# Substitutions in an antibody Fv modelled against the copper chaperone CopZ

The binder, an antibody Fv, covers a surface of Desulfotruncus CopZ formed by a helix, the loop that follows it and the neighbouring strands. Acidic, basic and nonpolar side chains lie close together there. All structures and effects on binding described here come from computation rather than experiment.

Target sequence: MSEYNHMGVPVVKSVLFEVKGMNTPEDRINVMNAIHKYSGVLFIDVNMHEEKVKVDYDPNNITIGDMCRYIESENYIVDVLSDS

Starting design: VH: EVQLQQSGAELVRPGASVKLSCTASGFTITDASMHWVKQRPEQGLEWIGRIVPKRNYIEYDPSFQGKATITADTSSNTAYLELSSLTSEDTAVYYCTRTEAGGEAPMDYWGQGTSVTVSS VL: DIQMTQSPASLSASVGETVTITCRASGNIYDNLAWYQQKQGKSPQLLVYNADDLEDGVPSRFSGSGSGTQYSLKINSLQPEDFGSYYCQHYLGRRSWTFGGGTKLEVK

Predicted structure:
């Protein structure tokens, strides 16, 4: 289903992941690359200390389930903490 | 070509412990997540837990905390399940299975199962 | 943690019939759902993953559907080899990867 607001602008949604296994700067890069590999990701904020990743995305192009599976394909442990 | 070979059947006494093994071929367990699943006679499947060797991460279903211990030996490409303080409720077939590439994926290959019988 | 409620627990059907098995998750699992078939005395085998993706080698008469908390497995035109047990399973995050209670599909 396509989501647009009344101005014809795509609706941006947010998700907050817990991502375990990010211990090095290379892990930050790996996680960002896994999420960004596909269209629909608008912004990623990685907090290595808190083990959290916030993603703003276009739900017409990518789903939360897709993002979980992409991150876990790089052998990180992912959980969904909240979504909008 | 992918295979999970489990150790043989066990007949054990209540209160004892048993350690089951699952040796992988056709892939390296550090590239996967290894899971254990219990099936009591004429019953459904129960997820016990998983190990993600690459991350040294182990997770258990709460009902198996204190009962099950999952480990892996990457040099022998083998995952293990140890069951402690055995009772008749532990009589079951135990499957090992994998998920490809670290986690949120289906269990695409299963071992043949190991029968554990706890008899008094 | 997520509980999986699978129904029916048992089902009798004839060869050629179409059947549907359902699973409800106690919370959103974001299509992280698989269906397995287990024939008596054998290990489970993957049929469907990510809710609606068919595993290679599985006949096209099997199909999965659903989203959020409601999922279904449909078997069109049952064949003799389709009788056995079926299980759904979620695989979301750090929330015990629980199975549904199972559905035993028997010949009528």
């Amino acid at each position: 289903m396509s989501e647009y607001n009344h101005m014809g602008v795509p609706v941006v949604k947010s998700v907050l992941f817990e991502v375990k296994g990010m211990n090095t700067p290379e892990d930050r890069i790996n996680v960002m690359n896994a999420i960004h590999k596909y269209s629909g990701v608008l912004f990623i904020d990685v907090n290595m200390h808190e083990e959290k990743v916030k993603v703003d995305y276009d739900p017409n192009n990518i789903t939360i389930g897709d993002m979980c599976r992409y991150i876990e394909s790089e052998n990180y442990i992912v959980d969904v903490l909240s979504d909008s | 070509e992918v295979q999970l070979q489990q150790s043989g059947a066990e007949l054990v006494r209540p209160g004892a412990s048993v350690k089951l093994s699952c040796t992988a071929s056709g892939f390296t367990i550090t590239d996967a997540s290894m899971h254990w699943v219990k099936q009591r006679p004429e019953q459904g499947l129960e997820w016990i837990g998983r190990i993600v060797p690459k991350r040294n991460y182990i997770e258990y279903d709460p009902s198996f905390q204190g009962k099950a211990t999952i480990t892996a030996d990457t040099s022998s490409n083998t995952a293990y399940l140890e069951l402690s303080s055995l009772t008749s409720e532990d009589t079951a077939v135990y499957y090992c299975t994998r998920t490809e590439a670290g986690g949120e994926a289906p269990m695409d290959y299963w071992g043949q199962g190991t029968s554990v019988t706890v008899s008094s | 943690d997520i509980q999986m409620t699978q129904s029916p627990a048992s089902l009798s059907a004839s060869v050629g019939e179409t059947v549907t098995i359902t699973c409800r998750a106690s919370g959103n699992i974001y299509d992280n759902l698989a269906w397995y078939q287990q024939k008596q005395g054998k290990s489970p085998q993957l049929l469907v993953y990510n809710a609606d993706d068919l595993e290679d080698g599985v006949p096209s008469r099997f199909s999965g559907s659903g989203s959020g908390t409601q999922y279904s497995l449909k078997i069109n035109s049952l064949q003799p080899e389709d009788f056995g047990s079926y299980y759904c399973q979620h695989y979301l995050g750090r929330r015990s990867w629980t199975f549904g209670g199972g559905t035993k599909l028997e010949v009528k």

Numbering is sequential along each chain. Binder residues are marked VH or VL, and each mutant is compared with the parent sequence, the best design at that point.

## 1. VH D31N

VH D31, in CDR-H1, only grazes target N75. Substituting asparagine is predicted to strengthen binding greatly, and this mutant becomes the parent sequence.

The new side chain is just as peripheral, but its surroundings shift. VH G102 trades a hydrogen bond to target N75 for a backbone pairing with S73, VH R55 replaces VH V52 against target I77, and VH A101 leaves S73. The gain may reflect this rearrangement more than the amide itself.

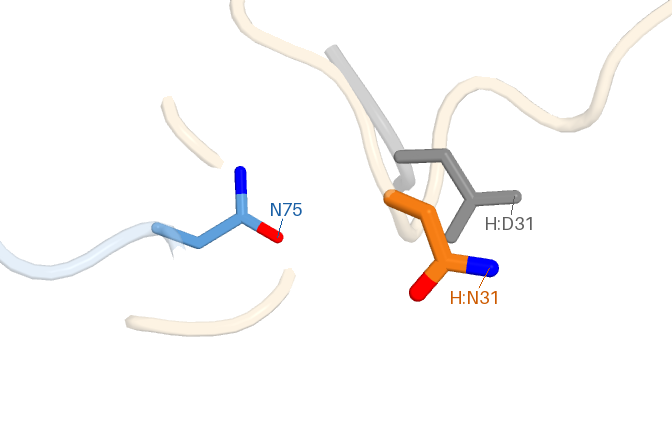
VH D31N beside target N75, with the old side chain in gray, the new one in orange and target residues in blue. Here and below, any dashes link polar atoms that lie close in one sampled model; a bond that most other predictions lack is treated as absent in the text.

## 2. VL N32L

In CDR-L1, VL N32 hydrogen-bonds to target R69. The leucine mutant is expected to be a stronger binder and is carried forward.

Leucine lies against G65, C68 and R69 on the target helix. Covering this largely nonpolar patch probably outweighs the loss of hydrogen bonds to R69 from both the asparagine and the VL Y30 backbone.

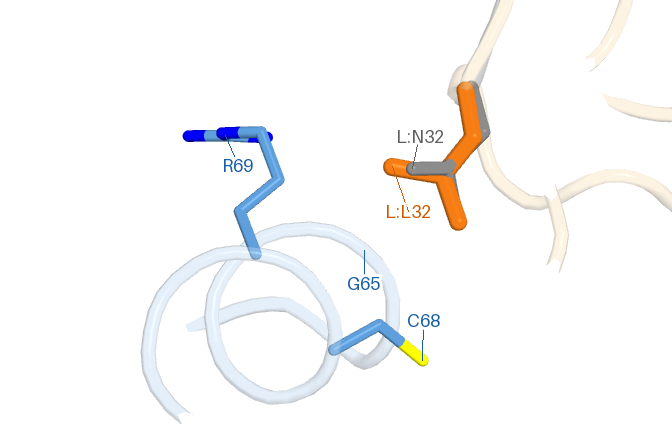
VL N32L with target G65, C68 and R69.

## 3. VH R50Y

VH R50, in CDR-H2, forms a salt bridge with target E72 in the parent sequence. Tyrosine here is predicted to weaken binding sharply and is not kept.

The ring makes only slight contact with target I77, and VH G102 loses its backbone bond to S73. Target E72, deprived of its partner, now has the acidic VH E104 against it. An ion pair appears to have given way to repulsion.

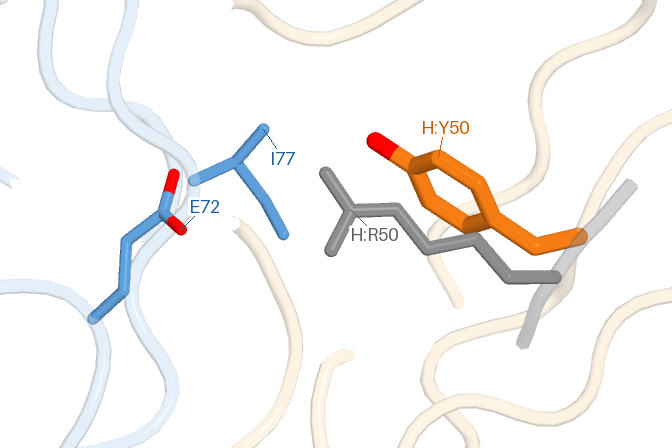
VH R50Y with target E72 and I77.

## 4. VH E100N

VH E100, in CDR-H3, has no stable contact with the target. Predicted binding is improved with asparagine, and the substitution joins the parent sequence.

Asparagine makes no stable contact either, so contacts do not explain the gain. Removing a negative charge may suit a site that includes several acidic residues.

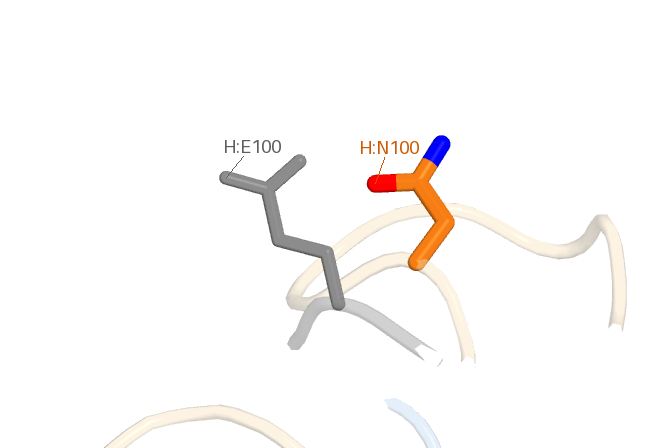
VH E100N, with no target residue close enough to be drawn.

## 5. VL G93P

VL G93, in CDR-L3, sits at the fringe of target E72, V78 and D79. Proline is predicted to diminish binding, so glycine stays.

Proline rests against target E72 and V78, but VL R95 loses its packing with D79, and VH R55 with G21 and I77. The rigid ring may displace the loop at the expense of its neighbours.

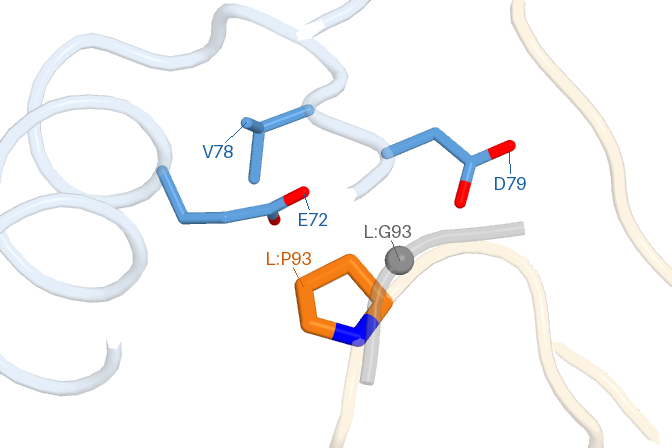
VL G93P with target E72, V78 and D79.

## 6. VL G93Y

Tyrosine replaces the same glycine, with its light contacts to target E72, V78 and D79. This mutant is expected to be a much weaker binder and is discarded.

Tyrosine leans on target D79, while VL R95 loses its packing there and VH R55 leaves G21. The bulky ring probably competes for space already in use.

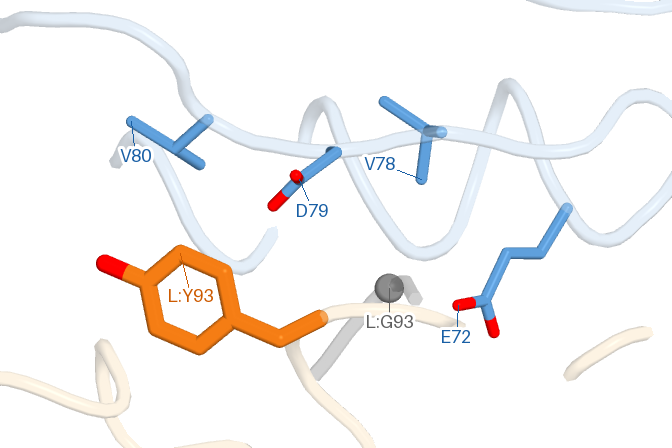
VL G93Y with target E72, V78, D79 and V80.

## 7. VL G93R

Arginine now takes the place of VL G93, near the acidic target residues E72 and D79. Predicted binding is greatly reduced, and the parent sequence stands.

The arginine contacts target I77 and forms a salt bridge with D79, yet VL R95 again loses its packing against D79. With three dissimilar side chains all faring worse, the position seems to need glycine's small size or backbone freedom.

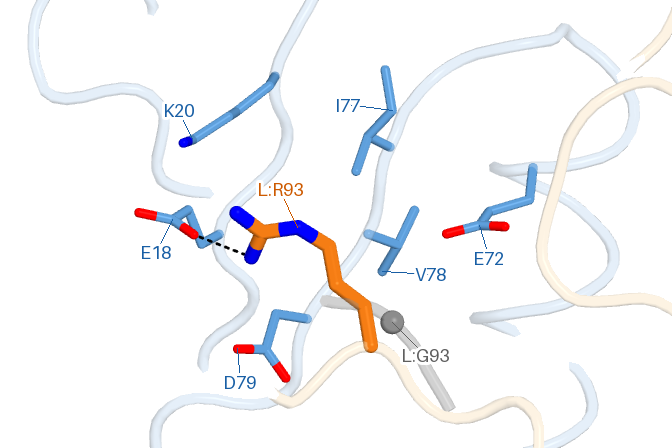
VL G93R with target E18, K20, E72, I77, V78 and D79.

## 8. VH A32N

VH A32, in CDR-H1, brushes target N75. With asparagine, predicted binding is essentially unchanged, and alanine is retained.

The contact remains marginal, and VH R55 slips off target G21 at no evident cost. The added amide apparently finds no partner.

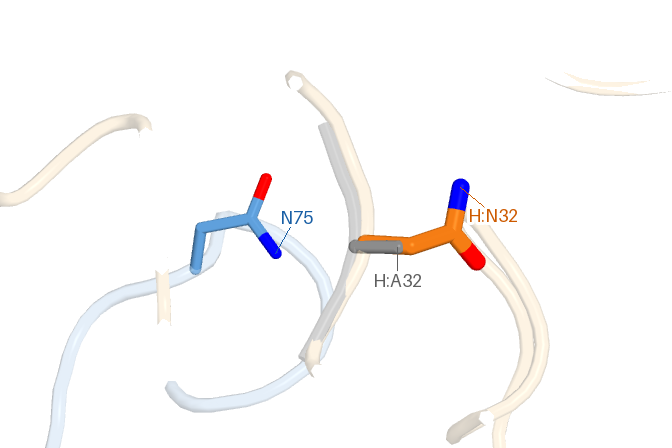
VH A32N with target N75.

## 9. VH N31D

VH N31 now hydrogen-bonds to target N75 through its own backbone. Restoring the original aspartate leaves predicted binding about the same, and the parent sequence keeps asparagine.

The backbone bond survives, and VL R94 gains packing against target E18. The large effect in mutant 1 therefore seems to depend on context: with VL L32 and VH N100 present, either residue serves.

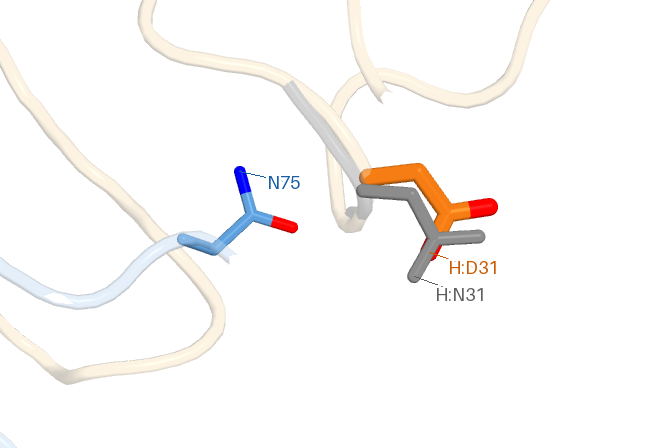
VH N31D with target N75.

## 10. VH R55T

VH R55, in CDR-H2, lies across target G21, N75, Y76 and I77. It forms a salt bridge with D27 and hydrogen-bonds to Y76 and the backbone of E74 and N75. Threonine is predicted to weaken binding and is not adopted.

Only faint contacts with target G21 and N75 remain, and VL R95 loses its packing against D79. Threonine presumably lacks the reach and charge to sustain the network.

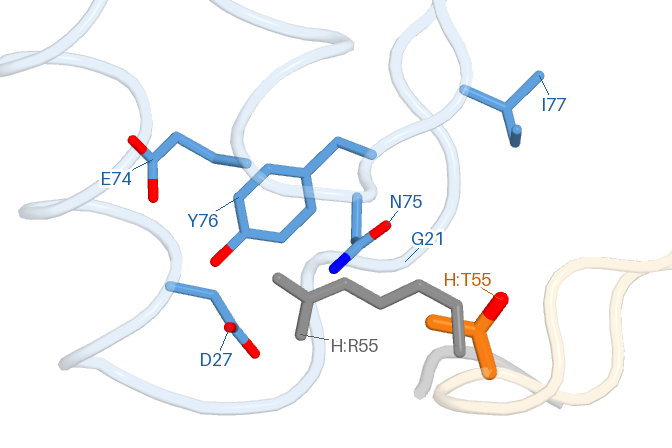
VH R55T with target G21, D27, E74, N75, Y76 and I77.

## 11. VH G103E

VH G103, in CDR-H3, skims target S73. The glutamate mutant is expected to bind about as well as the parent sequence, which is retained.

Glutamate makes no lasting target contact and may face solvent. Negative charge is thus not penalized everywhere in this loop.

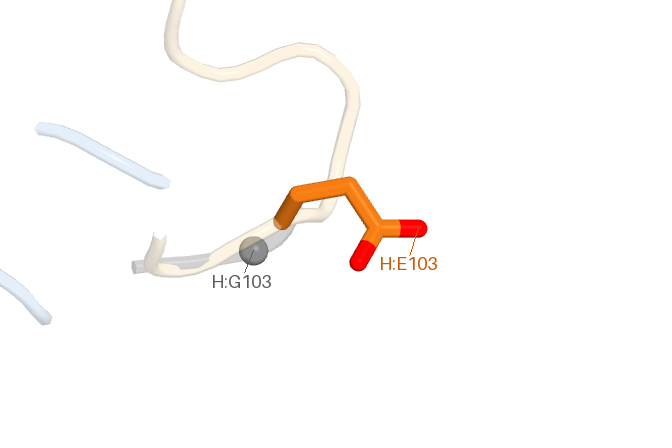
VH G103E, with no target residue close enough to be drawn.

## 12. VH R50G

Glycine replaces VH R50, the salt-bridge partner of target E72. The substitution is predicted to diminish binding severely, and arginine stays.

Glycine has no stable target contact. VL G93 gains a backbone hydrogen bond with target V78, but VL R95 loses its packing with D79 and its bond to the V80 backbone. Both a large and a minimal replacement fare poorly, pointing to the lost salt bridge as the common cause.

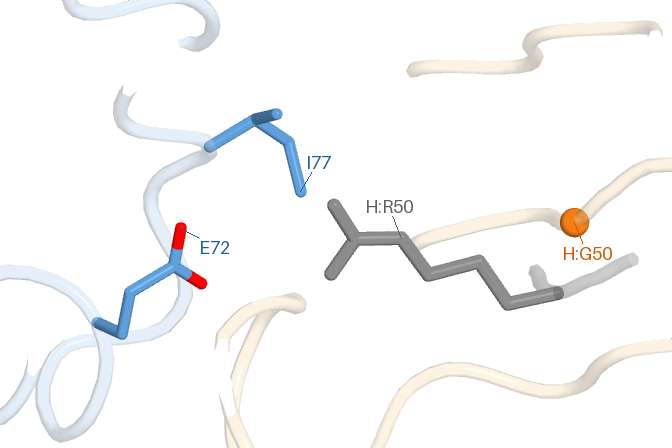
VH R50G with target E72 and I77.

## 13. VH Y57L

VH Y57, in CDR-H2, rests on target I77. Leucine has little effect on predicted binding and is not carried forward.

It contacts target K20, G21 and I77, while VH R50 and VH E59 also meet I77 and VH R55 leaves it. Nonpolar cover seems sufficient here, with no need for an aromatic ring.

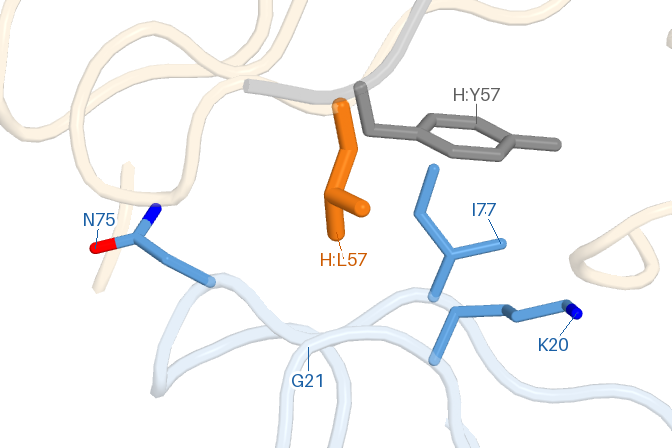
VH Y57L with target K20, G21, N75 and I77.

## 14. VH S33N

VH S33, in CDR-H1, makes a glancing contact with target N75. Asparagine is predicted neither to boost nor to diminish binding appreciably, so serine remains.

The new residue hydrogen-bonds to target N75. Elsewhere, VL R94 gains a backbone bond with V78 as VL R95 loses one to V80. The added bond to N75 may merely replace one to water.

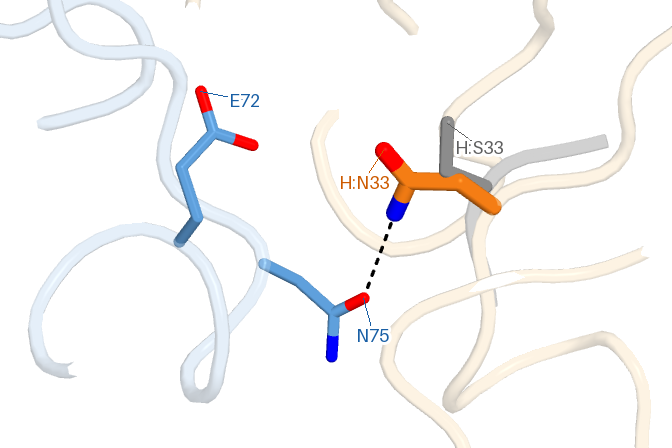
VH S33N with target E72 and N75.

## 15. VH G102V

VH G102, in CDR-H3, shares a backbone hydrogen bond with target S73. Predicted binding is virtually unchanged with valine, and the parent sequence is kept.

Valine has no stable target contact, while VH E104 gains packing against target Y70. Either this compensates or the backbone bond contributes little.

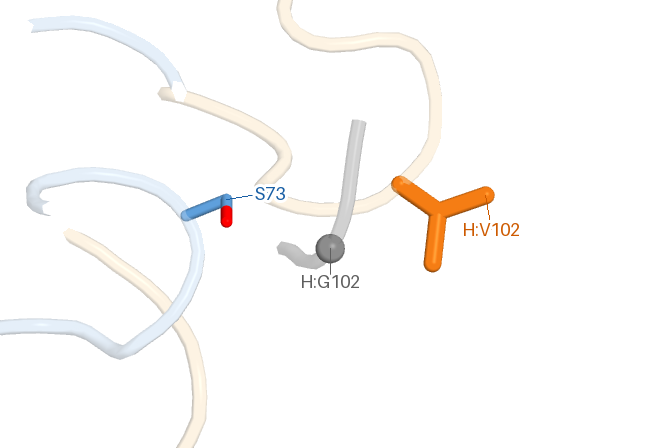
VH G102V with target S73.

## The best design and what the target favors

The best design is mutant 4, which combines VH D31N, VL N32L and VH E100N. It is predicted to bind far more strongly than the starting design, with a confidently modelled interface.

Final design: VH: EVQLQQSGAELVRPGASVKLSCTASGFTITNASMHWVKQRPEQGLEWIGRIVPKRNYIEYDPSFQGKATITADTSSNTAYLELSSLTSEDTAVYYCTRTNAGGEAPMDYWGQGTSVTVSS VL: DIQMTQSPASLSASVGETVTITCRASGNIYDLLAWYQQKQGKSPQLLVYNADDLEDGVPSRFSGSGSGTQYSLKINSLQPEDFGSYYCQHYLGRRSWTFGGGTKLEVK

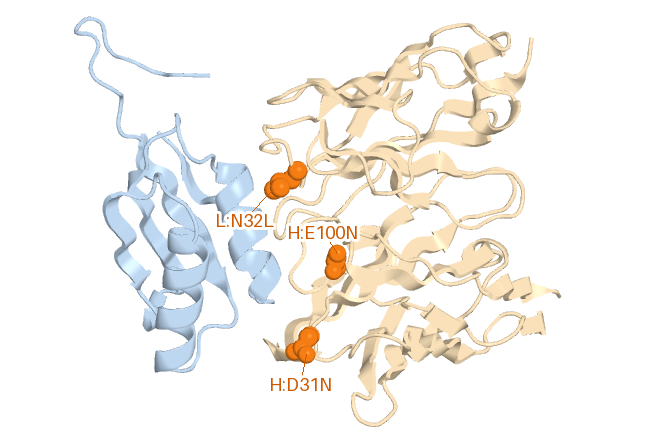
The whole final complex, with the target in pale blue, the binder in pale orange and side chains that differ from the start as orange spheres.

The predictions favor long, positively charged side chains facing the target's acids: VH R50 at E72, and VH R55 at D27 and the adjacent E74 to I77 segment. VL R94 and VL R95 pair similarly with target E18 and D79, and VL Y30 contacts I64, V80 and D83, although these three were not varied.

Nonpolar cover is favored elsewhere, with leucine at VL 32 over target G65, C68 and R69, and tyrosine or leucine at VH 57 over I77. Asparagine is preferred to glutamate at VH 100 and, at least in the starting context, to aspartate at VH 31. VH 32, 33, 102 and 103 tolerate the substitutions tried without benefit.

The predictions argue against removing VH R50 or VH R55, and against adding a side chain at VL G93, even one that makes a salt bridge of its own.